User: A tyrosine at the very end of the target chain marks this site, on a DUF3768 domain-containing protein from Maricaulis. The binder is a nanobody.

Target: MSPRLSRSERIAKLNDQLRARVGLPVFLGANEPDLGMVIMTRGVTSLTPEQILEAWMQVRRFSDFSDGNNPYGERDFGGFSIEGVGRVFWKIDYYADSTCSAGSEDPADPARSYRVLTIMLADEY

Starting binder: QVQLQESGGGLVQAGGSLRLTCALSERNLRINTLGWFRQPPGKEREFVASLNLATGITHYTDSVKGRFTISRDNAENTLYLQMNSLKTEDTAVYYCAAKLRSGGLSEEDFDYWGQGTQVTVSS

Co-folded model of the target and the binder:
Amino acid sequence: MSPRLSRSERIAKLNDQLRARVGLPVFLGANEPDLGMVIMTRGVTSLTPEQILEAWMQVRRFSDFSDGNNPYGERDFGGFSIEGVGRVFWKIDYYADSTCSAGSEDPADPARSYRVLTIMLADEY
Amino acid sequence: QVQLQESGGGLVQAGGSLRLTCALSERNLRINTLGWFRQPPGKEREFVASLNLATGITHYTDSVKGRFTISRDNAENTLYLQMNSLKTEDTAVYYCAAKLRSGGLSEEDFDYWGQGTQVTVSS
Repeated sequence: MSPRLSRSERIAKLNDQLRARVGLPVFLGANEPDLGMVIMTRGVTSLTPEQILEAWMQVRRFSDFSDGNNPYGERDFGGFSIEGVGRVFWKIDYYADSTCSAGSEDPADPARSYRVLTIMLADEY
Repeated sequence: QVQLQESGGGLVQAGGSLRLTCALSERNLRINTLGWFRQPPGKEREFVASLNLATGITHYTDSVKGRFTISRDNAENTLYLQMNSLKTEDTAVYYCAAKLRSGGLSEEDFDYWGQGTQVTVSS
């Protein structure tokens, strides 16, 4: 019998699913829901290919959540350092659909939410 | 605690322009969205514009679309509202606000507020 998940944990699991795909190809024929998109700021896109690959890997593998960076239990924000770059942040925002014209009414429901995961340099935030 | 301070308000004739400035006391990486609200005389405070600091996506209330532009100077930690083609119905106290969570743009969704700056548009 699986325990019932809180709303925050349902949101966090969807966030984890999107994060797990950062920098990886979308397989044709995959039967996965469209959770959202990943964008990189100008500063991040200007990094070297090796630095961008490291940023993607660190976003995918990020697990250093605390009450300070994860007060709502949604796992929607994190930061790490890259040698030669400095601090990099990632953040997930919830929109109603892919037009991003309104915020999501229910981020725990992938049919009613479209995520935007942004990777950015600390000095751009 | 981040503190917000508006400036740039004043008296302007209809058709004129003003630029409001909001100085933030510190960088706060927890801030999701910065916004402007206004309170017309005798009315409740209403949403004007917002800027999501990560995505860069902006939203505007319908009555200001095409006339007002929200923007940010990250280096100066400053939010702007450029108000063009001002109308008498734009007369209000304008407030800078910040919210910590992604989501709605209602007044109750915003966590930090400035003290407001008066904008008066005369005909």

How do they meet?

Advisor: The binder's CDR1 loop gathers around that residue, target Tyr125. CDR2 lies across the target strand carrying Lys91, Asp93 and Tyr95, while CDR3 reaches target Tyr72, Glu74 and Tyr94. Numbering is sequential along each chain, not an antibody scheme. All structures and effects on binding here are computed, with nothing measured.

User: Binder Ile57, in CDR2, rests against target Tyr95 and Cys100. Does Ile57 to Leu do anything to binding at all?

Advisor: Yes, it is predicted to weaken it. Leucine keeps both partners, but binder Thr55 loses its packing against target Asp93. Isoleucine's branching may seat the loop better.

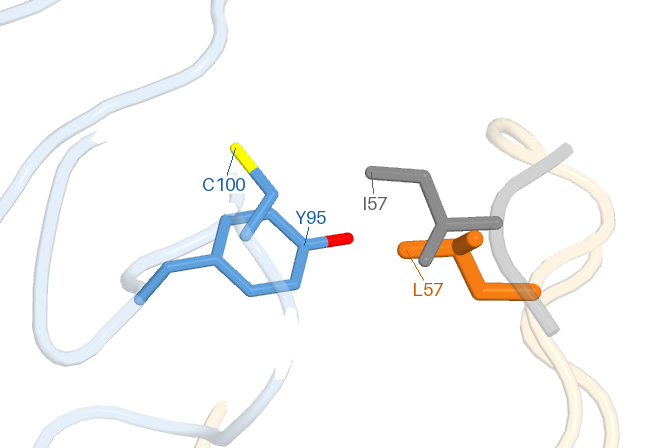
Ile57 to Leu beside target Tyr95 and Cys100, with the old side chain gray, the new one orange and target residues blue. Each close-up shows one of several predicted models, with close polar atoms joined by dashes; the description keeps to bonds found in a majority of the models.

User: Binder Arg101, in CDR3, leans on target Tyr72 and forms a salt bridge with Glu74. Should I prioritize Arg101 to Tyr?

Advisor: No, predicted binding falls sharply. The variant cannot be placed reliably on the target. Tyrosine lacks the positive charge that pairs with Glu74, a likely cause.

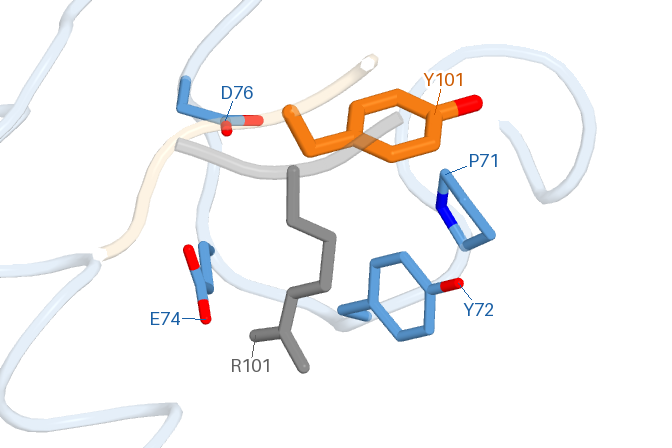
Arg101 to Tyr near target Tyr72, Glu74 and Asp76.

User: Binder Leu53, in CDR2, touches target Tyr125. Is Leu53 to Val a downgrade?

Advisor: Yes, a predicted downgrade. Valine still reaches Tyr125, but binder Asn52 loses its hydrogen bond to target Tyr95, so the shorter side chain may unsettle its neighbors.

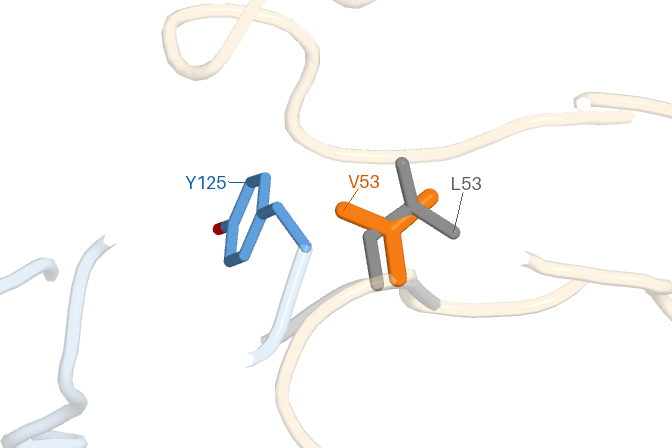
Leu53 to Val beside target Tyr125.

User: Binder Ala54, also in CDR2, sits against target Lys91, Thr118 and Met120. Is Ala54 to Asn beneficial, detrimental or neutral?

Advisor: Strongly detrimental in the prediction, with no dependable pose. A polar amide may be costly to bury against methionine and lysine's hydrocarbon stem. The starting design remains the current lead.

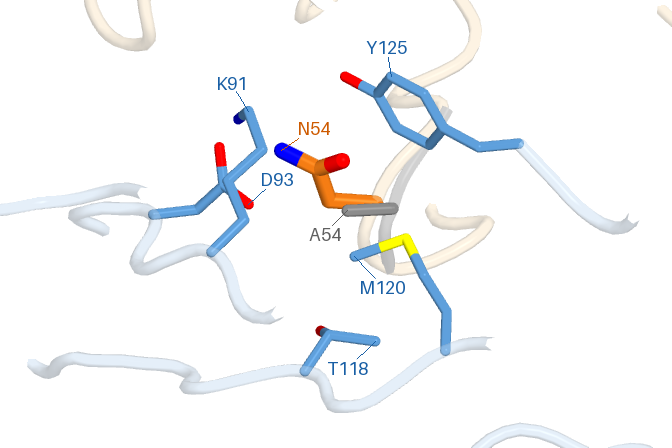
Ala54 to Asn, laid onto the earlier pose, near target Lys91, Thr118 and Met120.

User: Binder Leu29, in CDR1, contacts target Phe77, Phe89 and Tyr125, and its backbone hydrogen-bonds to Tyr125. Does Leu29 to Phe affect binding?

Advisor: Yes, it strengthens predicted binding, and this design becomes the current lead. The ring meets Phe89 and Tyr125, without the Phe77 contact or the hydrogen bond. Aromatic packing may compensate, but the contacts alone don't explain the gain.

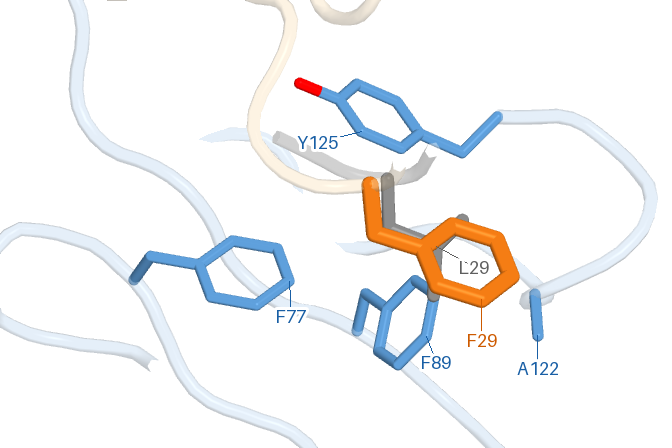
Leu29 to Phe among target Phe77, Phe89 and Tyr125.

User: Binder Ala54 now touches target Lys91, Met120 and Tyr125. Should I prioritize Ala54 to Phe?

Advisor: Yes, modelled binding rises, and the swap is carried forward. Phenylalanine keeps those partners and adds target Phe77, while the backbone of binder Asn28 gains a hydrogen bond to Tyr125. The ring probably fills a largely nonpolar space that alanine leaves open.

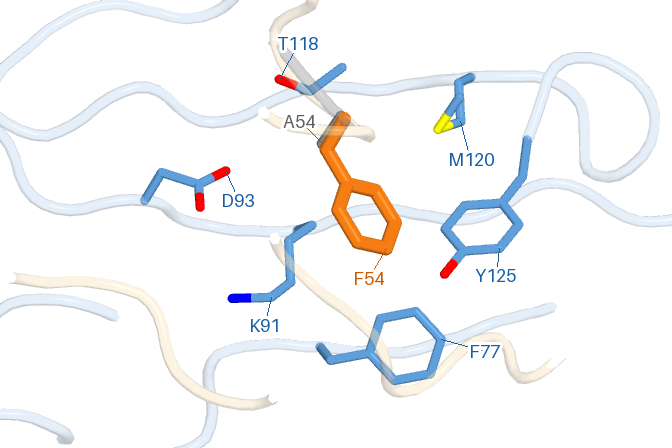
Ala54 to Phe among target Phe77, Lys91, Met120 and Tyr125.

User: Binder Leu105, in CDR3, has no consistent partner. Is Leu105 to Trp a downgrade from the current lead?

Advisor: No, it is predicted to be essentially a lateral move, so leucine stays. Tryptophan reaches target Ser101 and Ala102, but binder His59 loses its hold on target Cys100 and Ser101. The gain and loss plausibly cancel.

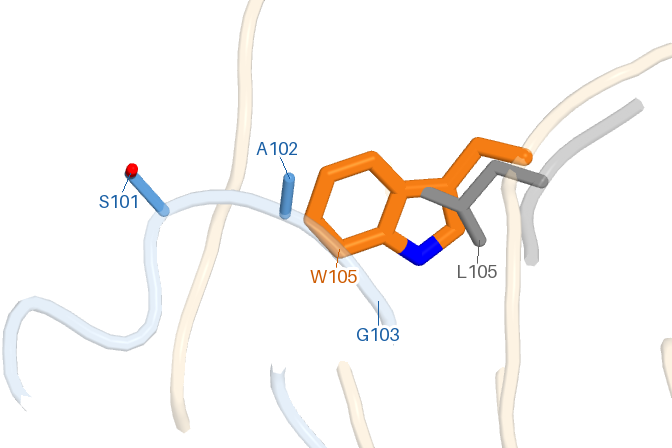
Leu105 to Trp beside target Ser101, Ala102 and Gly103.

User: Binder Phe29 meets target Phe89 and Tyr125, and Gly104 in CDR3 grazes target Ser104. Which label fits Phe29 to Val together with Gly104 to Gln?

Advisor: Beneficial, by prediction, and both enter the current lead. Valine touches target Phe77 as well as Phe89 and Tyr125, and glutamine reaches target Glu105. Valine may fit better now that binder Phe54 shares this aromatic patch, but neither swap can be credited alone.

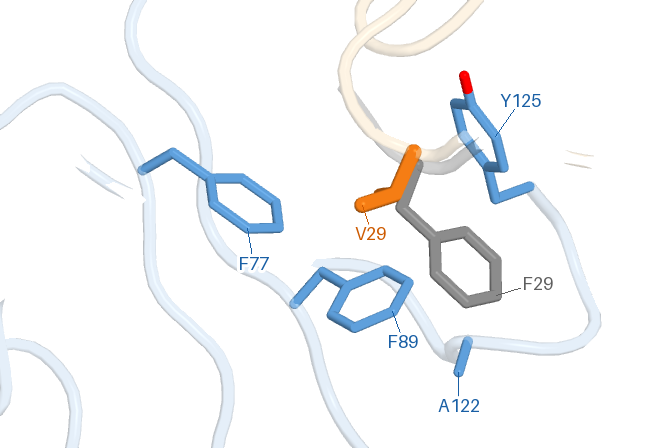
Phe29 to Val among target Phe77, Phe89 and Tyr125.

User: Binder Val29 has those aromatic partners. Ser102, in CDR3, lies against target Asp93 and Tyr94, hydrogen-bonding to the former and to the latter's backbone. Does Val29 to Leu with Ser102 to Ala change binding?

Advisor: Yes, the pair is expected to weaken it greatly. Leucine loses target Phe77, and alanine keeps the packing but forms neither hydrogen bond. The missing hydroxyl is a plausible cause, though either swap could contribute.

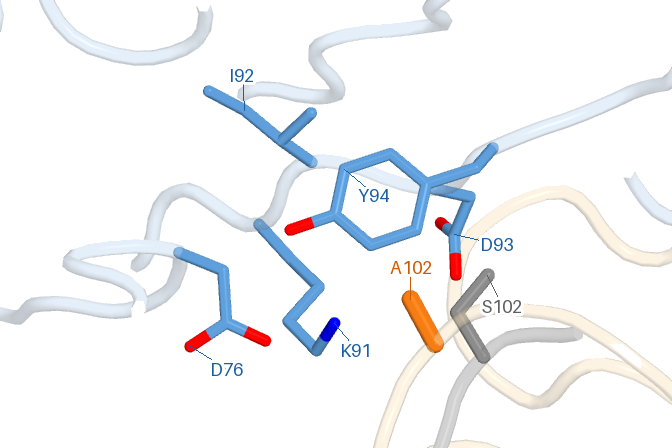
Ser102 to Ala near target Lys91, Asp93 and Tyr94.

User: Binder Thr55, in CDR2, contacts target Asp93, Tyr95 and Val116 and hydrogen-bonds to Tyr95. Gly103, in CDR3, skims target Tyr94 and Gly103. Should I prioritize Thr55 to Ile with Gly103 to Leu?

Advisor: No, computed binding drops steeply. The binder shifts: isoleucine meets target Tyr95, Cys100 and Val116 without the hydrogen bond, and leucine makes only glancing contacts. The backbone bonds from binder Asn28 and Ile31 to target Tyr125 also go. The lost hydroxyl, the added bulk or both may be responsible.

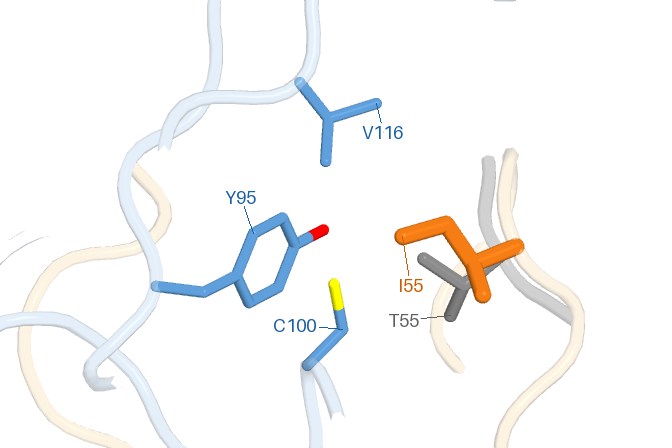
Thr55 to Ile near target Tyr95, Cys100 and Val116, with the old binder laid onto the new pose.

User: Binder Asn28, in CDR1, bonds through its backbone to target Tyr125, and Leu100, in CDR3, brushes target Tyr72. Is Asn28 to Asp with Leu100 to Ile a downgrade?

Advisor: Yes, it is modelled as one. Both positions keep their contacts, and binder Asn74 even gains a hydrogen bond to the Tyr125 backbone, so the contacts don't explain this result.

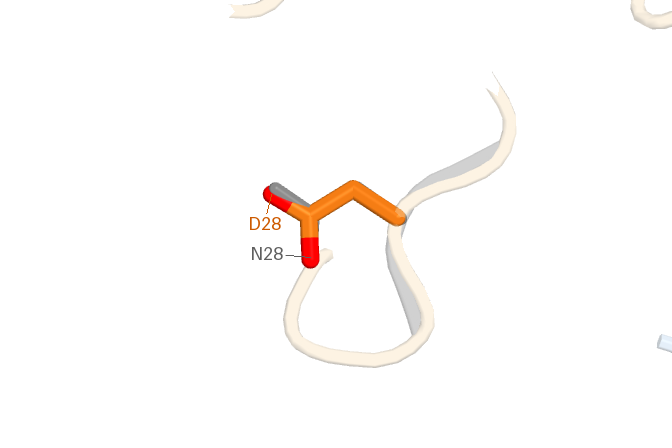
Asn28 to Asp, with no target residue near enough to draw.

User: Binder Phe54 nestles among target Phe77, Lys91, Met120 and Tyr125, and binder Gln104 touches target Glu105. How would you label Phe54 to Ala with Gln104 to Gly?

Advisor: Highly detrimental to predicted binding. Alanine trades Phe77 for target Thr118, glycine has no steady partner, and binder Asn28 loses its bond to Tyr125. Reduced packing at either position could account for it.

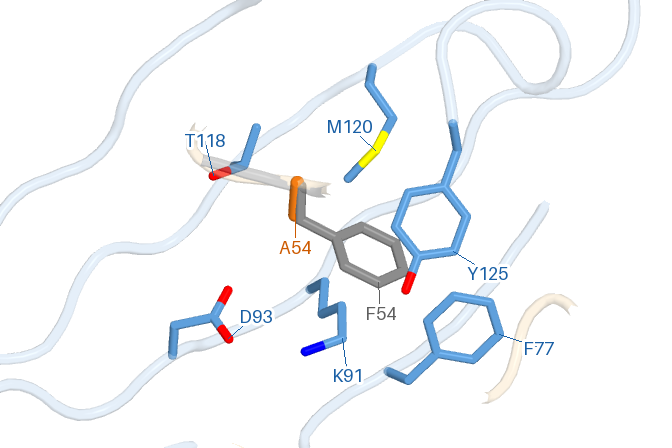
Phe54 to Ala near target Phe77, Lys91, Thr118 and Met120.

User: The current lead keeps Phe54 in that pocket and Arg101 against target Tyr72 and Glu74. Does Phe54 to Asp with Arg101 to Asn do anything?

Advisor: Yes, predicted binding is far weaker, and no trustworthy pose emerges. Aspartate brings a charge to a mostly nonpolar pocket, and asparagine cannot form the salt bridge. Either could be damaging.

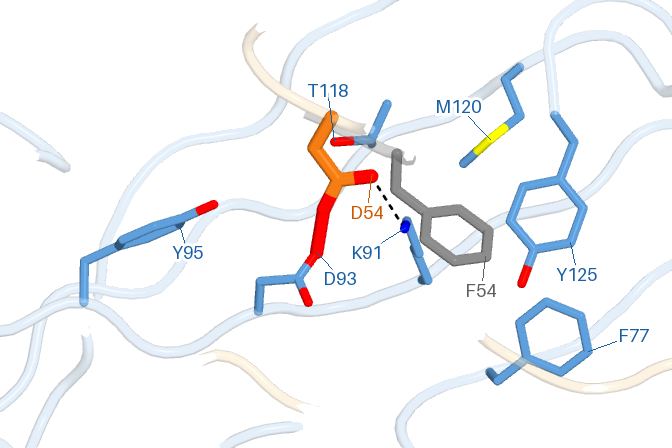
Phe54 to Asp near target Phe77, Lys91, Asp93 and Met120.

User: Should I prioritize Phe54 to Leu, which replaces the ring in that same pocket with another hydrophobic group?

Advisor: No, expected binding falls a long way. Leucine only grazes target Asp93 and Thr118, and binder Asn28, Ile31 and Leu53 lose contacts with target Tyr125. Hydrophobicity alone seems insufficient, and the flat ring's shape probably matters.

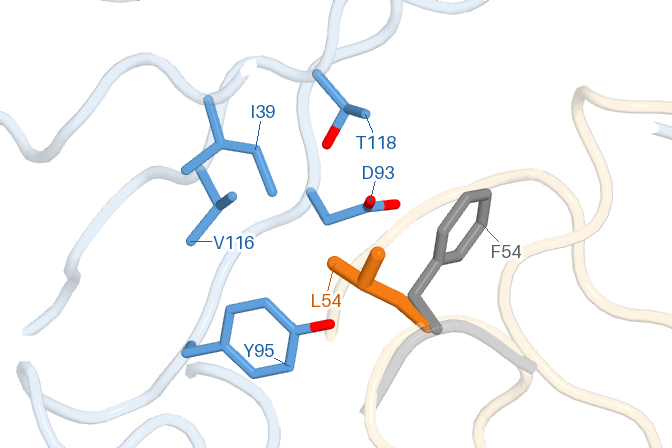
Phe54 to Leu near target Asp93, Tyr95 and Thr118, with the old binder laid onto the new pose.

User: In CDR2, Asn52 hydrogen-bonds to target Asp93 and Tyr95, and Leu53 rests on target Tyr125. Is Asn52 to Ile with Leu53 to Val a downgrade?

Advisor: Yes, a large predicted one. Isoleucine touches Tyr95 but makes neither bond, valine has no lasting contact, and binder Thr55 loses its bond to Tyr95. The valine swap is unfavorable alone in the starting design, and breaking this polar network likely adds to the cost.

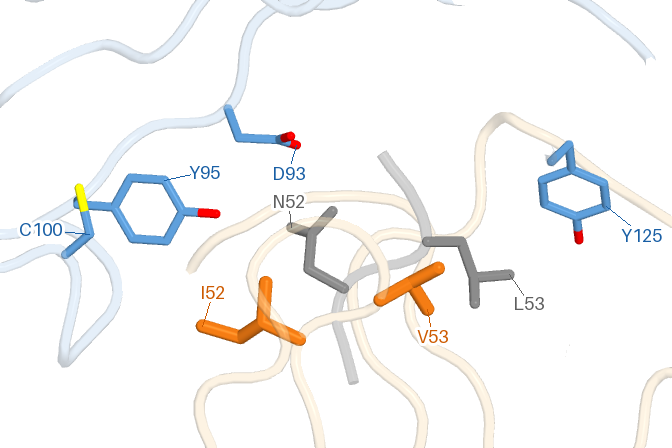
Asn52 to Ile and Leu53 to Val near target Asp93, Tyr95 and Tyr125.

User: Binder Phe54 still contacts target Phe77, Lys91, Met120 and Tyr125. Choose a label for Phe54 to Gly.

Advisor: Detrimental, severely so in the model. Glycine makes only faint contacts, including Lys91 and Met120, and binder Val29 comes away from target Phe77 and Phe89. Emptying the pocket may loosen CDR1 too.

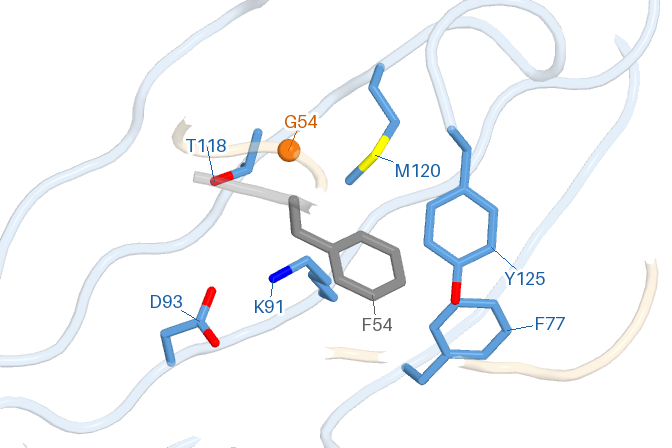
Phe54 to Gly near target Phe77, Lys91, Met120 and Tyr125.

User: Binder Ser102 still hydrogen-bonds to target Asp93 and the Tyr94 backbone. Does Ser102 to Gly alone alter binding?

Advisor: Yes, it greatly weakens predicted binding, so the current lead stands. Glycine merely skims that strand, without either bond. Extra flexibility may contribute, but the alanine design also points toward the hydroxyl.

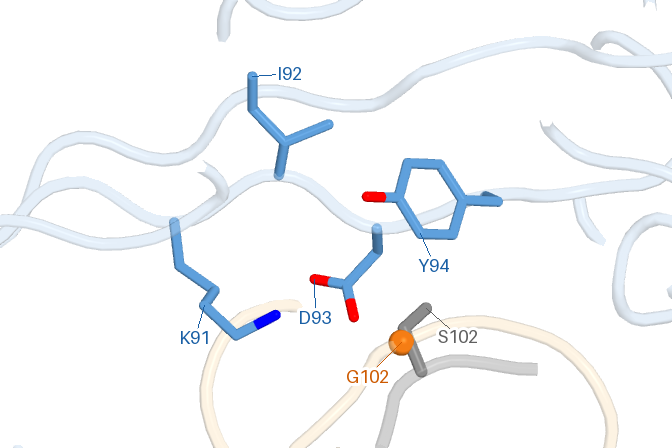
Ser102 to Gly near target Lys91, Asp93 and Tyr94.

User: Which design is best overall?

Advisor: The one carrying Leu29 to Val, Ala54 to Phe and Gly104 to Gln. It is predicted to bind far better than the start, with a confidently modelled interface.

Final binder: QVQLQESGGGLVQAGGSLRLTCALSERNVRINTLGWFRQPPGKEREFVASLNLFTGITHYTDSVKGRFTISRDNAENTLYLQMNSLKTEDTAVYYCAAKLRSGQLSEEDFDYWGQGTQVTVSS

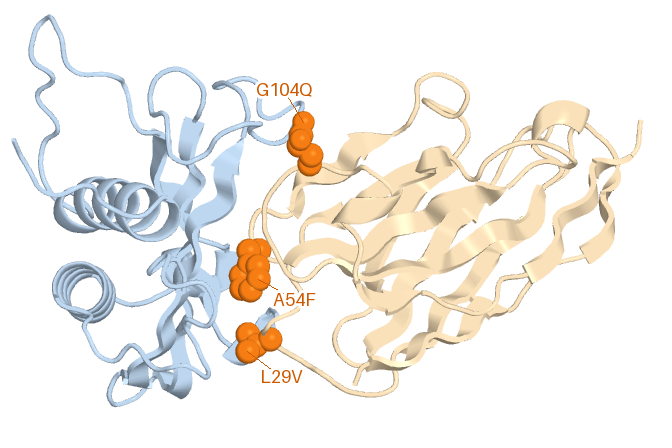
The final complex, with the target pale blue, the binder pale orange and side chains that differ from the start as orange spheres.

User: What does this target want from a binder?

Advisor: The predictions favor filling the patch around target Phe77 and Tyr125 with an aromatic ring at binder position 54, supported by Leu53 and a hydrophobic residue at 29. Binder Val29 and Gln104 are favored as a pair.

They also favor keeping the binder's polar anchors: Asn52, Thr55 and Ser102 hydrogen-bonding along target Asp93 to Tyr95, and positively charged Arg101 beside target Glu74. The evidence is most direct for Arg101 and Ser102, each changed alone.

They argue against polar, tiny or aliphatic replacements for binder Phe54, and against trading hydrogen bonds for hydrophobic bulk. Even conservative swaps at binder Leu53 and Ile57 carry a predicted cost, and a new contact at the edge may bring nothing if it displaces an existing one.